The surface that this binder covered was a patch of helices, bearing methionine, leucine and tyrosine side chains near a group of charged residues, together with adjoining strands and loops. It belonged to an ASCH domain-containing protein from Bacteroidales. An 81-residue minibinder met it with its first and third helices and its C-terminal tail.

Target sequence: MMEIKHRIQFGCDTDELADKVLSGEKTATSSLYDYSLMNQEEIKVNECASILDSQGKEKCIVKIERIEIVDFQDITEEFAVNEGDGCLDNWIKIHTEYYSSLLEKIDKKLTGRTKLVCEWFSVVSSNN

Starting binder: QQAAERMSPEDRRFYERFLRGMRRYYERLVARGELSPEKQRELQALLDALERAIRSGSDKAEVRALMRRAFAVVGATPEPL

Backbone model:
């Protein structure tokens, strides 16, 4: 079993998103590239992460399968479904609101060229 | 020992942009009355410390720790979705 090196707690709807990972509905996540440069620990393909609920309790363990840097405007319908958002229109609505708020805190605006770190994963362990 | 992680010119530009952005955001929060006096004092001190660390060419770990502390004062974390 691979070492658990990372912890992921989703930035909003934390319990809902964690449950979607556990159920297999959510198999991908995205984050702002600008904020990834603050991290000292880079997540790498084949590393494992603990998915946390809103209380910080582990819901499941995932293995990172794939990582890509993607412009906001290039997010696909398939990725929006993999994130658990149902369709691209809903994904855009949610992430426009969320990313705009985060970028505002560093006096930046969301644009189509804003870079995202996209990570795909699969559940490798869960406790009932 | 030499500095373990020296600030490159690209790193310095990133940190300076972060500092300017956070100071502008801080000014907007103060103007809106959305920051308690305690948090104003705390954030001001952190931004001043961050400015000094950037100017002195401190190692990247120190600069990033200050950035994280300043961001935490405004109550948001840049978590994924």
């Amino acid at each position: 079993m691979m070492e658990i090196k990372h912890r992921i707690q989703f930035g909003c709807d934390t319990d809902e998103l964690a449950d979607k990972v556990l159920s297999g509905e959510k198999t991908a996540t995205s984050s702002l590239y600008d904020y990834s440069l603050m991290n000292q620990e880079e997540i790498k393909v084949n590393e494992c992460a603990s998915i946390l609920d809103s209380q910080g309790k582990e819901k499941c363990i995932v293995k990172i399968e794939r990582i890509e840097i993607v412009d906001f405007q290039d997010i696909t319908e398939e990725f929006a479904v993999n994130e658990g958002d149902g369709c691209l229109d809903n994904w855009i609505k949610i992430h426009t609101e969320y990313y705009s708020s985060l970028l505002e805190k560093i006096d930046k605006k969301l644009t189509g060229r804003t870079k995202l770190v996209c990570e795909w994963f699969s559940v490798v362990s869960s406790n009932n | 020992q030499q500095a373990a992680e020296r600030m490159s010119p690209e790193d310095r530009r990133f940190y300076e942009r972060f500092l300017r952005g956070m100071r502008r955001y801080y000014e907007r929060l103060v103007a809106r009355g959305e920051l308690s006096p305690e948090k104003q004092r705390e954030l001001q001190a952190l931004l001043d410390a961050l400015e000094r660390a950037i100017r002195s060419g401190s190692d990247k770990a120190e600069v990033r720790a200050l950035m994280r502390r300043a961001f935490a004062v405004v109550g948001a974390t840049p978590e994924p979705l």

Every structure and every verdict on binding came from prediction, and none from measurement. Each mutant was built from the best design so far and compared with it.

## Mutant 1

The first mutant combined p.Phe18Val, p.Gly21Glu and p.Phe71Gln. In binder helix 1, Phe18 lay against target Met38 and Ile106, while Gly21 grazed Lys105, Ile106 and Asp107. In helix 3, Phe71 rested on target Tyr35 and Lys105.

The result was expected to be a far weaker binder, and it could not be placed reliably on the target. Lost hydrophobic surface or crowding at position 21 may have been responsible.

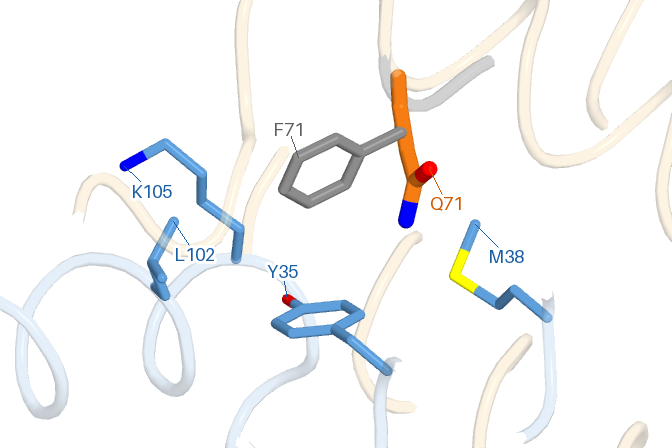
The p.Phe71Gln substitution laid onto the earlier pose, with the old side chain gray, the new one orange, and target Tyr35, Met38, Leu102 and Lys105 blue. Here and below, any dashes link polar atoms that lie close in one sampled model; some don't hold up in repeat predictions, and the text doesn't count them.

## Mutant 2

Next, p.Gly21Met enlarged the same glycine, and p.Arg68Asn replaced a helix 3 arginine that leaned on target Met38 and hydrogen-bonded to its backbone.

A much weaker binder was predicted, with no dependable binding arrangement. Methionine may not have fitted where glycine approached the target, though the arginine's loss could also have mattered.

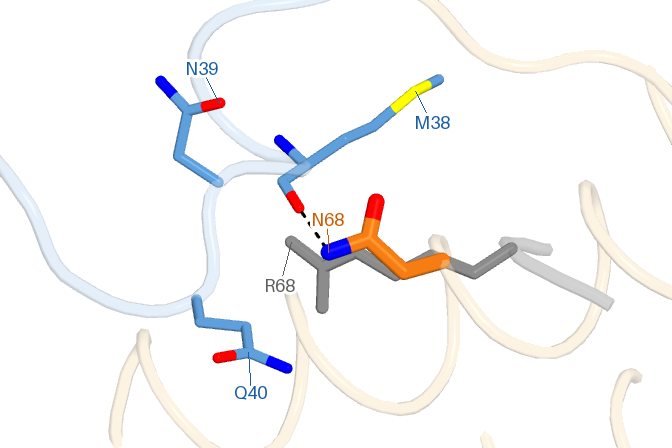
The p.Arg68Asn substitution beside target Met38, Asn39 and Gln40.

## Mutant 3

With p.Gly21Val and p.Phe71Leu, the glycine near target Lys105 changed along with the ring on target Tyr35 and Lys105.

This too was expected to be a far weaker binder, and its placement was uncertain. Three different replacements now hinted at little room around Gly21, although none had been made alone.

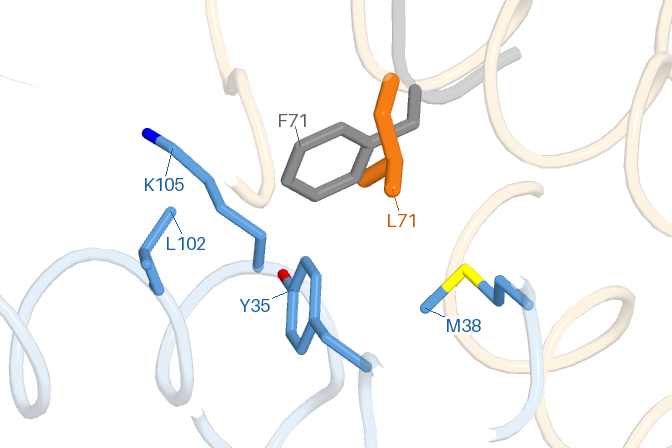
The p.Phe71Leu substitution among target Tyr35, Met38, Leu102 and Lys105.

## Mutant 4

This mutant carried p.Met22Ile, p.Arg64Lys and p.Glu79Pro. Met22 in helix 1 brushed target Lys105 and Ile106, and Arg64 in helix 3 met target Met38. In the tail, Glu79 touched target Gly11 and hydrogen-bonded through its backbone to Tyr98.

Predicted binding fell sharply, and no trustworthy complex emerged. One plausible cause was proline, whose ring restricts the backbone and could have misaligned the tail.

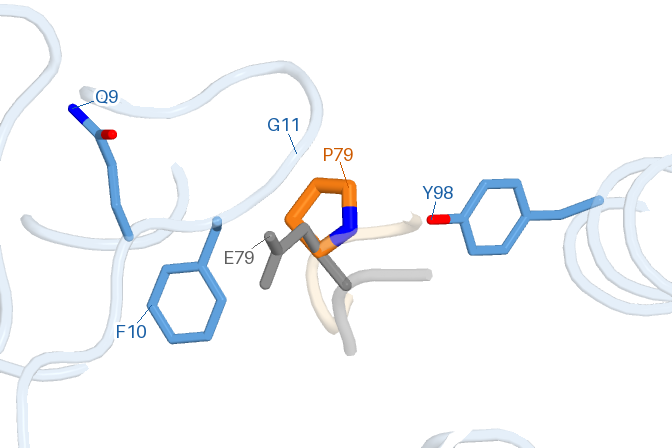
The p.Glu79Pro substitution near target Gln9, Phe10, Gly11 and Tyr98.

## Mutant 5

Then came p.Ala61Ser, p.Arg68Ala and p.Leu81Tyr. In helix 3, Ala61 skimmed target Gln40 and Arg68 held target Met38. The terminal Leu81 nestled among target Gly11, Cys12, Leu17, His95 and Tyr98, its backbone hydrogen-bonded to Lys26, Thr29 and Ser30.

The trio was expected to make a far weaker binder. Its contacts could not be read with confidence, but tyrosine may have been too large for the leucine's niche.

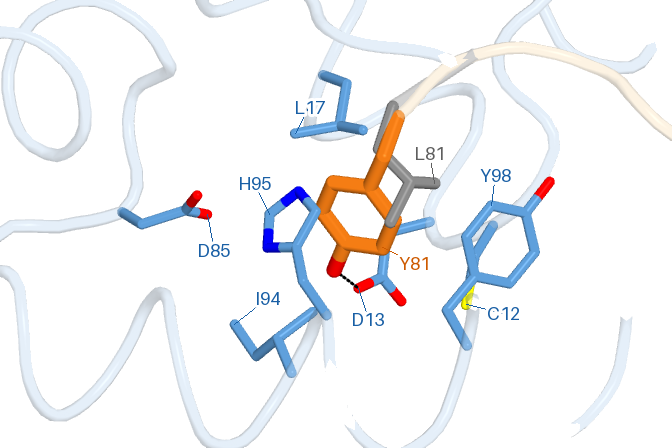
The p.Leu81Tyr substitution with target residues including Cys12, Leu17, His95 and Tyr98.

## Mutant 6

Here p.Gly21Phe replaced the glycine facing target Lys105 to Asp107, and p.Arg64Ser shortened a side chain lying on target Met38.

Again the prediction was a much weaker binder without a settled position. That fitted the idea of crowding at position 21, with lost packing at 64 another possible cost.

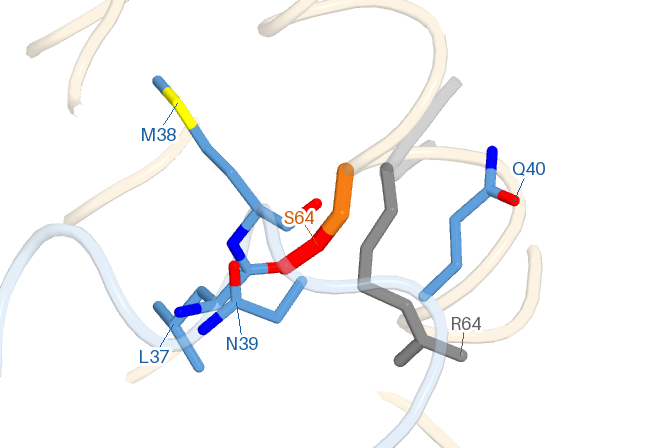
The p.Arg64Ser substitution beside target Leu37, Met38, Asn39 and Gln40.

## Mutant 7

The pair p.Arg68Gln and p.Leu81Thr altered the arginine bonded to target Met38 and the leucine tucked against target His95 and Tyr98.

Expected binding was far weaker, and the model offered no reliable complex. Threonine, small and polar, may have left the terminal niche poorly filled. The starting sequence remained the best design so far.

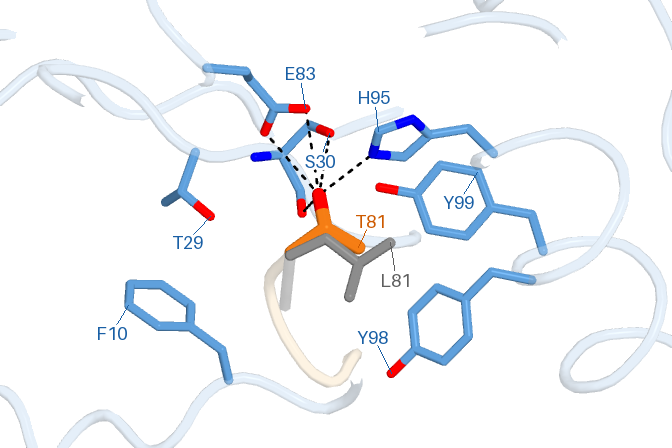
The p.Leu81Thr substitution with target residues including Thr29, Ser30, His95 and Tyr98.

## Mutant 8

This mutant joined p.Arg17Glu in helix 1 with p.Val74Leu in helix 3. Arg17 had no lasting contact with the target, and Val74 only just reached target Lys105.

It was expected to be a far stronger binder, and both substitutions were carried forward. Glu17 formed a salt bridge with target Lys108, while Leu74 stayed marginal and binder Arg68 lost its hydrogen bond to target Met38. Reversing a charge near a lysine was the likelier explanation, though the substitutions were not separated.

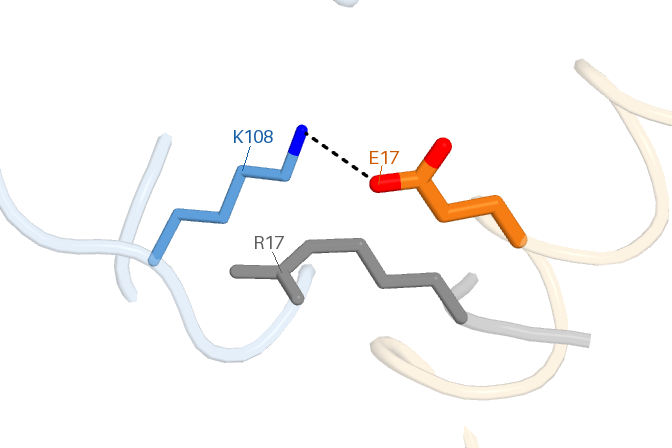
The p.Arg17Glu substitution opposite target Lys108.

## Mutant 9

Two tail residues changed in p.Pro78Phe and p.Glu79Asn. Pro78 sat against target Tyr35, Met38 and Asn39, and Glu79 against target Gly11 and Tyr98.

Predicted binding was about the same, so the pair was not kept. Phe78 had the proline's partners. Asn79 retained the backbone bond to target Tyr98, touched Gln9 and hydrogen-bonded to its backbone. Losses elsewhere, including the bond from binder Thr77 to target Tyr98, may have offset that gain.

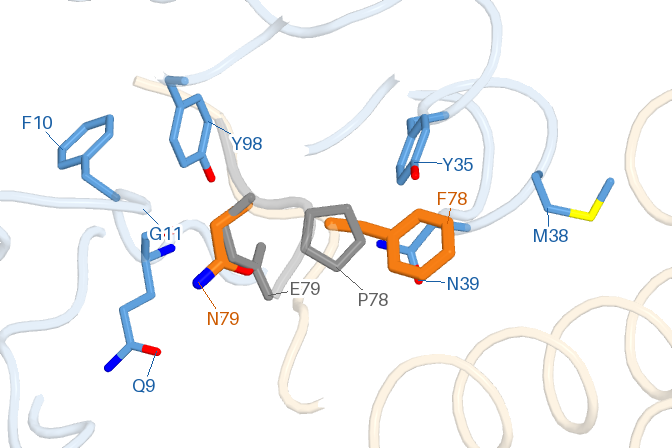
The p.Pro78Phe and p.Glu79Asn substitutions with target residues including Gln9, Tyr35, Met38 and Tyr98.

## Mutant 10

Aromatic rings arrived with p.Met22Trp and p.Glu79Tyr. The methionine had lightly touched target Lys105 and Ile106, and the glutamate had contacted Gly11 and Tyr98.

A far weaker binder was expected. Yet Trp22 still only grazed its neighbors, and Tyr79 added packing on target Gln9 and Phe10. The contacts did not explain the drop.

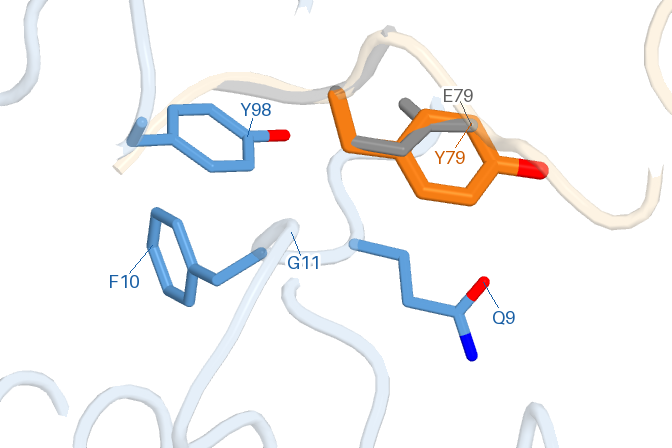
The p.Glu79Tyr substitution near target Gln9, Phe10, Gly11 and Tyr98.

## Mutant 11

Three substitutions returned in a new combination: p.Phe18Val, p.Met22Ile and p.Arg64Lys. Phe18 now covered target Tyr35, Met38 and Ile106, Met22 skirted target Lys105 and Ile106, and Arg64 ran along target Met38, Asn39 and Gln40.

The mutant was expected to be a stronger binder and became the best design so far. Lys64 kept the arginine's packing and added a hydrogen bond to the backbone of target Asn39, while the backbone of binder Ala61 bonded to target Gln40. Val18 retained only target Met38, and Ile22 remained peripheral.

The helices may have settled into a better fit. All three substitutions had appeared in mutants 1 or 4, with other partners and an earlier background, so a poor combination had been no verdict on each member.

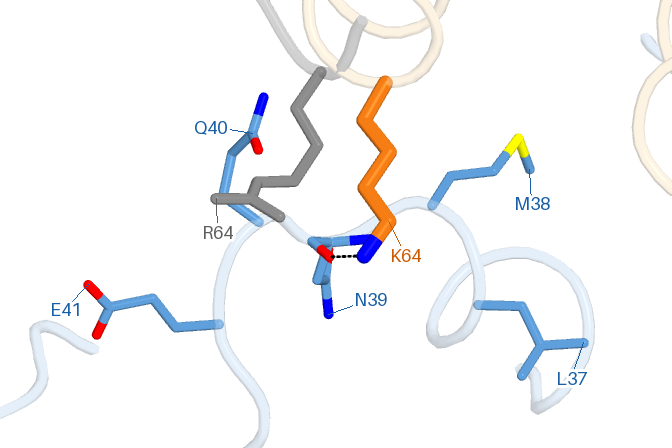
The p.Arg64Lys substitution along target Leu37 to Glu41.

## Mutant 12

In helix 3, p.Arg68Leu replaced an arginine now scarcely touching target Met38, and p.Phe71Trp enlarged the ring lying on target Tyr35, Met38 and Ile106.

The prediction was a weaker binder. Trp71 lost target Ile106, Leu68 merely brushed target Asn39, and hydrogen bonds from binder Tyr15, Ala61 and Lys64 disappeared. The bigger ring may have nudged the helices out of position.

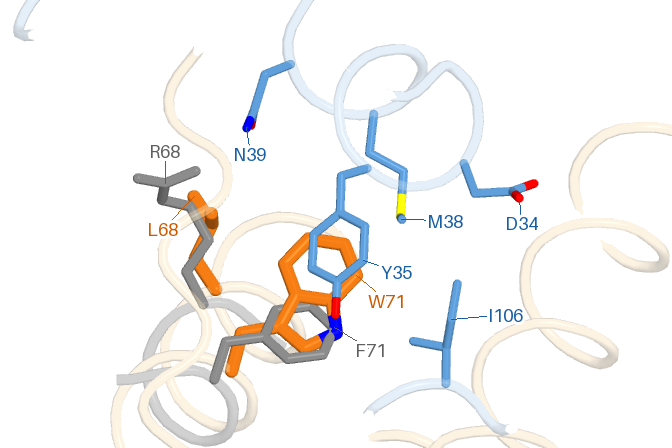
The p.Phe71Trp and p.Arg68Leu substitutions with target Asp34, Tyr35, Met38, Asn39 and Ile106.

## Mutant 13

This mutant combined p.Val18Tyr, p.Met67Val and p.Ala76Val. Val18 and helix 3's Met67 both touched target Met38, and Ala76 in the tail met target Lys105.

It was expected to bind more weakly. Tyr18 added target Tyr35 and Ile106, Val67 kept target Met38, and Val76 added target Tyr35. However, binder Glu17 lost its salt bridge and Tyr15 its hydrogen bond, which perhaps outweighed the extra packing.

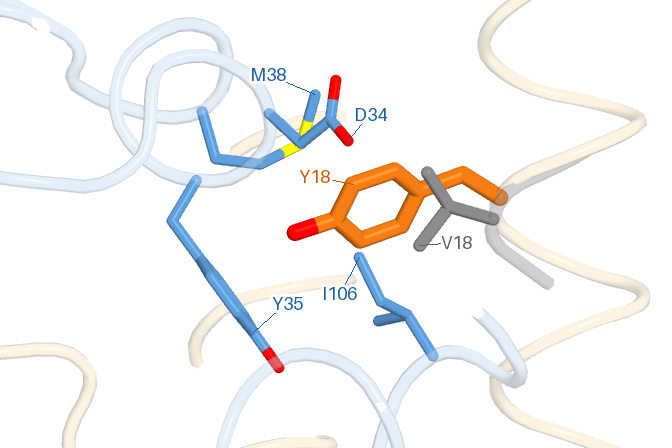
The p.Val18Tyr substitution among target Asp34, Tyr35, Met38 and Ile106.

## Mutant 14

In helix 1, p.Val18Gly removed a side chain resting on target Met38, and p.Tyr25Arg replaced a ring lying across target Glu104 and Lys105.

A much weaker binder was predicted. Gly18 hardly reached target Met38, and Arg25 packed only against target Lys105. Lost packing, glycine's tendency to loosen helices and a positive charge beside a lysine could all have contributed.

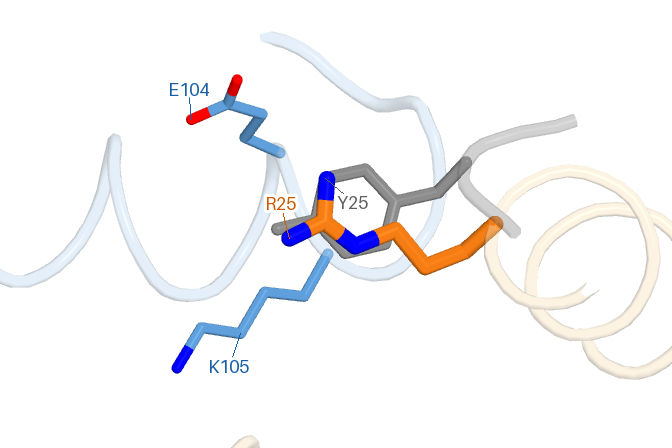
The p.Tyr25Arg substitution beside target Glu104 and Lys105.

## Mutant 15

Neighbors in helix 1 changed with p.Phe14Tyr and p.Tyr15His. Phe14 contacted target Asp34 and Leu37, while Tyr15 touched target Met38 and hydrogen-bonded to the Leu37 backbone.

Together they were expected to give a weaker binder. Tyr14 gained target Tyr33 and a hydrogen bond to Asp34, but His15 lacked the bond to target Leu37, and binder Ala61 and Lys64 let go of target Gln40. Histidine may have been too short to stand in for tyrosine.

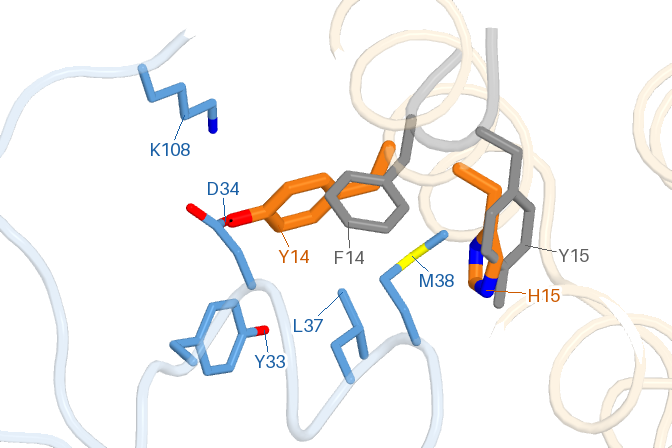
The p.Phe14Tyr and p.Tyr15His substitutions with target Tyr33, Asp34, Leu37, Met38 and Lys108.

## Mutant 16

Next, p.Phe14Pro replaced the ring on target Asp34 and Leu37, and p.Tyr25Val the ring on target Glu104 and Lys105.

Predicted binding weakened. Pro14 kept only target Leu37, and Val25 traded target Glu104 for Ile106 and Asp107. Binder Val18 also slid from target Met38 to Asp34, suggesting that helix 1 had shifted, perhaps distorted by proline.

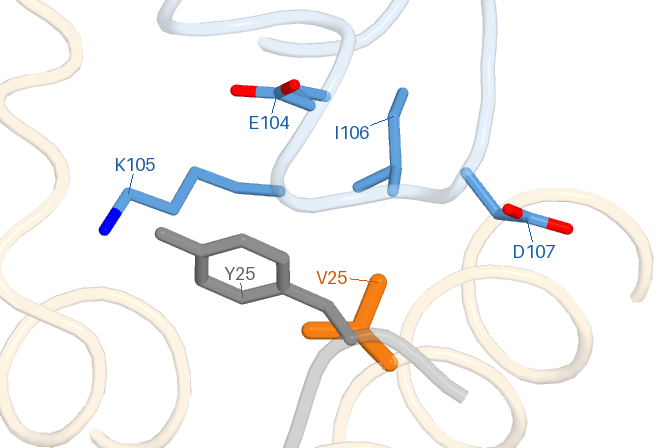
The p.Tyr25Val substitution along target Glu104 to Asp107.

## Mutant 17

Here p.Glu17Arg restored the original residue in place of target Lys108's salt-bridge partner, and p.Glu79Trp changed the tail residue contacting target Gly11 and Tyr98.

This was expected to be a far weaker binder. Arg17 found no stable partner, and binder Ala61 and Lys64 lost their hydrogen bonds, although Trp79 spread over target Gln9 to Gly11. The broken salt bridge was a likely cause, but an aromatic residue at 79 had also accompanied the large drop in mutant 10.

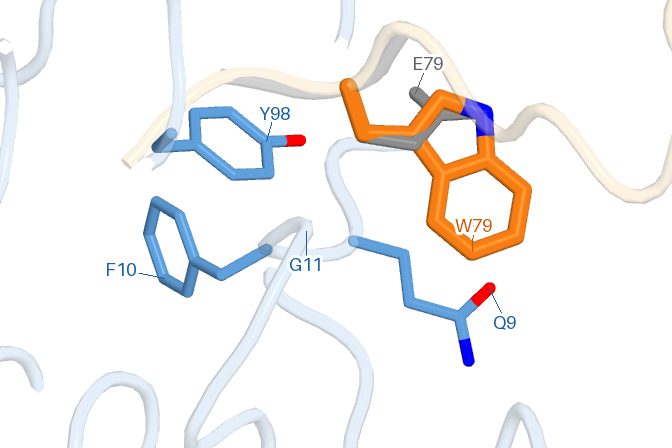
The p.Glu79Trp substitution near target Gln9, Phe10, Gly11 and Tyr98.

## Mutant 18

This mutant paired p.Phe71Leu with p.Glu79Asn. Phe71 lay on target Tyr35, Met38 and Ile106, and Glu79 still met target Gly11 and Tyr98.

A stronger binder was expected, and both substitutions were kept. Leu71 held the ring's partners and added target Lys105. Asn79 packed against target Gln9 and Phe10, bonded to the Gln9 backbone and preserved the bond to Tyr98. Binder Ile22 and Arg68 also settled onto target Ile106 and Met38, respectively. The smaller leucine may have allowed closer seating, though neither substitution was tested alone.

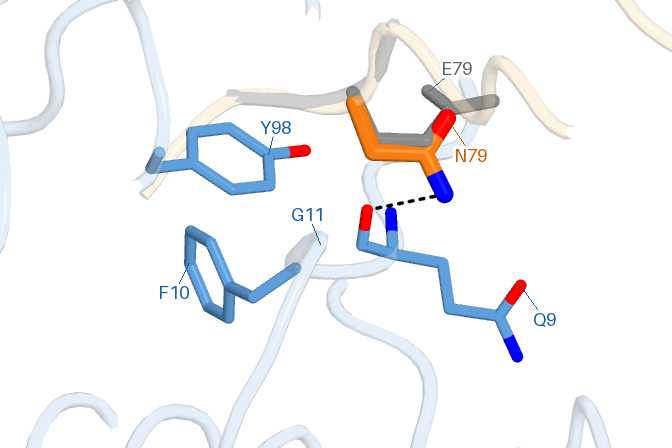
The p.Glu79Asn substitution near target Gln9, Phe10, Gly11 and Tyr98.

## What the predictions favored

Mutant 18 was the best design overall, expected to be a far stronger binder than the start. It carried p.Arg17Glu, p.Phe18Val, p.Met22Ile, p.Arg64Lys, p.Phe71Leu, p.Val74Leu and p.Glu79Asn, and its interface was confidently predicted.

Final binder: QQAAERMSPEDRRFYEEVLRGIRRYYERLVARGELSPEKQRELQALLDALERAIRSGSDKAEVKALMRRALAVLGATPNPL

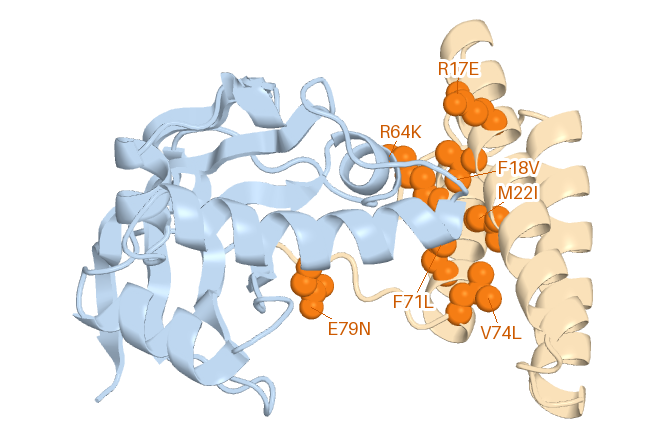
The whole final complex, with the target pale blue, the binder pale orange and the side chains that differ from the start as orange spheres.

Because substitutions always came in groups, the preferences at single positions remained inferences. Over target Tyr35, Met38 and Ile106, the predictions favored moderately sized hydrophobic side chains: binder Val18, Ile22, Met67 and Leu71. Flanking them, binder Phe14, Tyr15 and Tyr25 were best retained.

Around that core, the predictions favored complementary charge, with binder Glu17 facing target Lys108 and binder Arg24 and Arg28 left paired with target Asp107. They also favored side chains able to reach the target's backbone, as binder Tyr15, Lys64, Arg68 and Asn79 did. The tail fared best ending in Leu81, its side chain against target His95 and Tyr98 and its backbone bonded to Lys26, Thr29 and Ser30.

The choices to avoid, each seen in weaker predicted binders, were enlarging binder Gly21, proline at 14 or 79, arginine at 17 or 25, glycine or tyrosine at 18, tryptophan at 22 or 71, large aromatics at 79, and tyrosine or threonine at 81.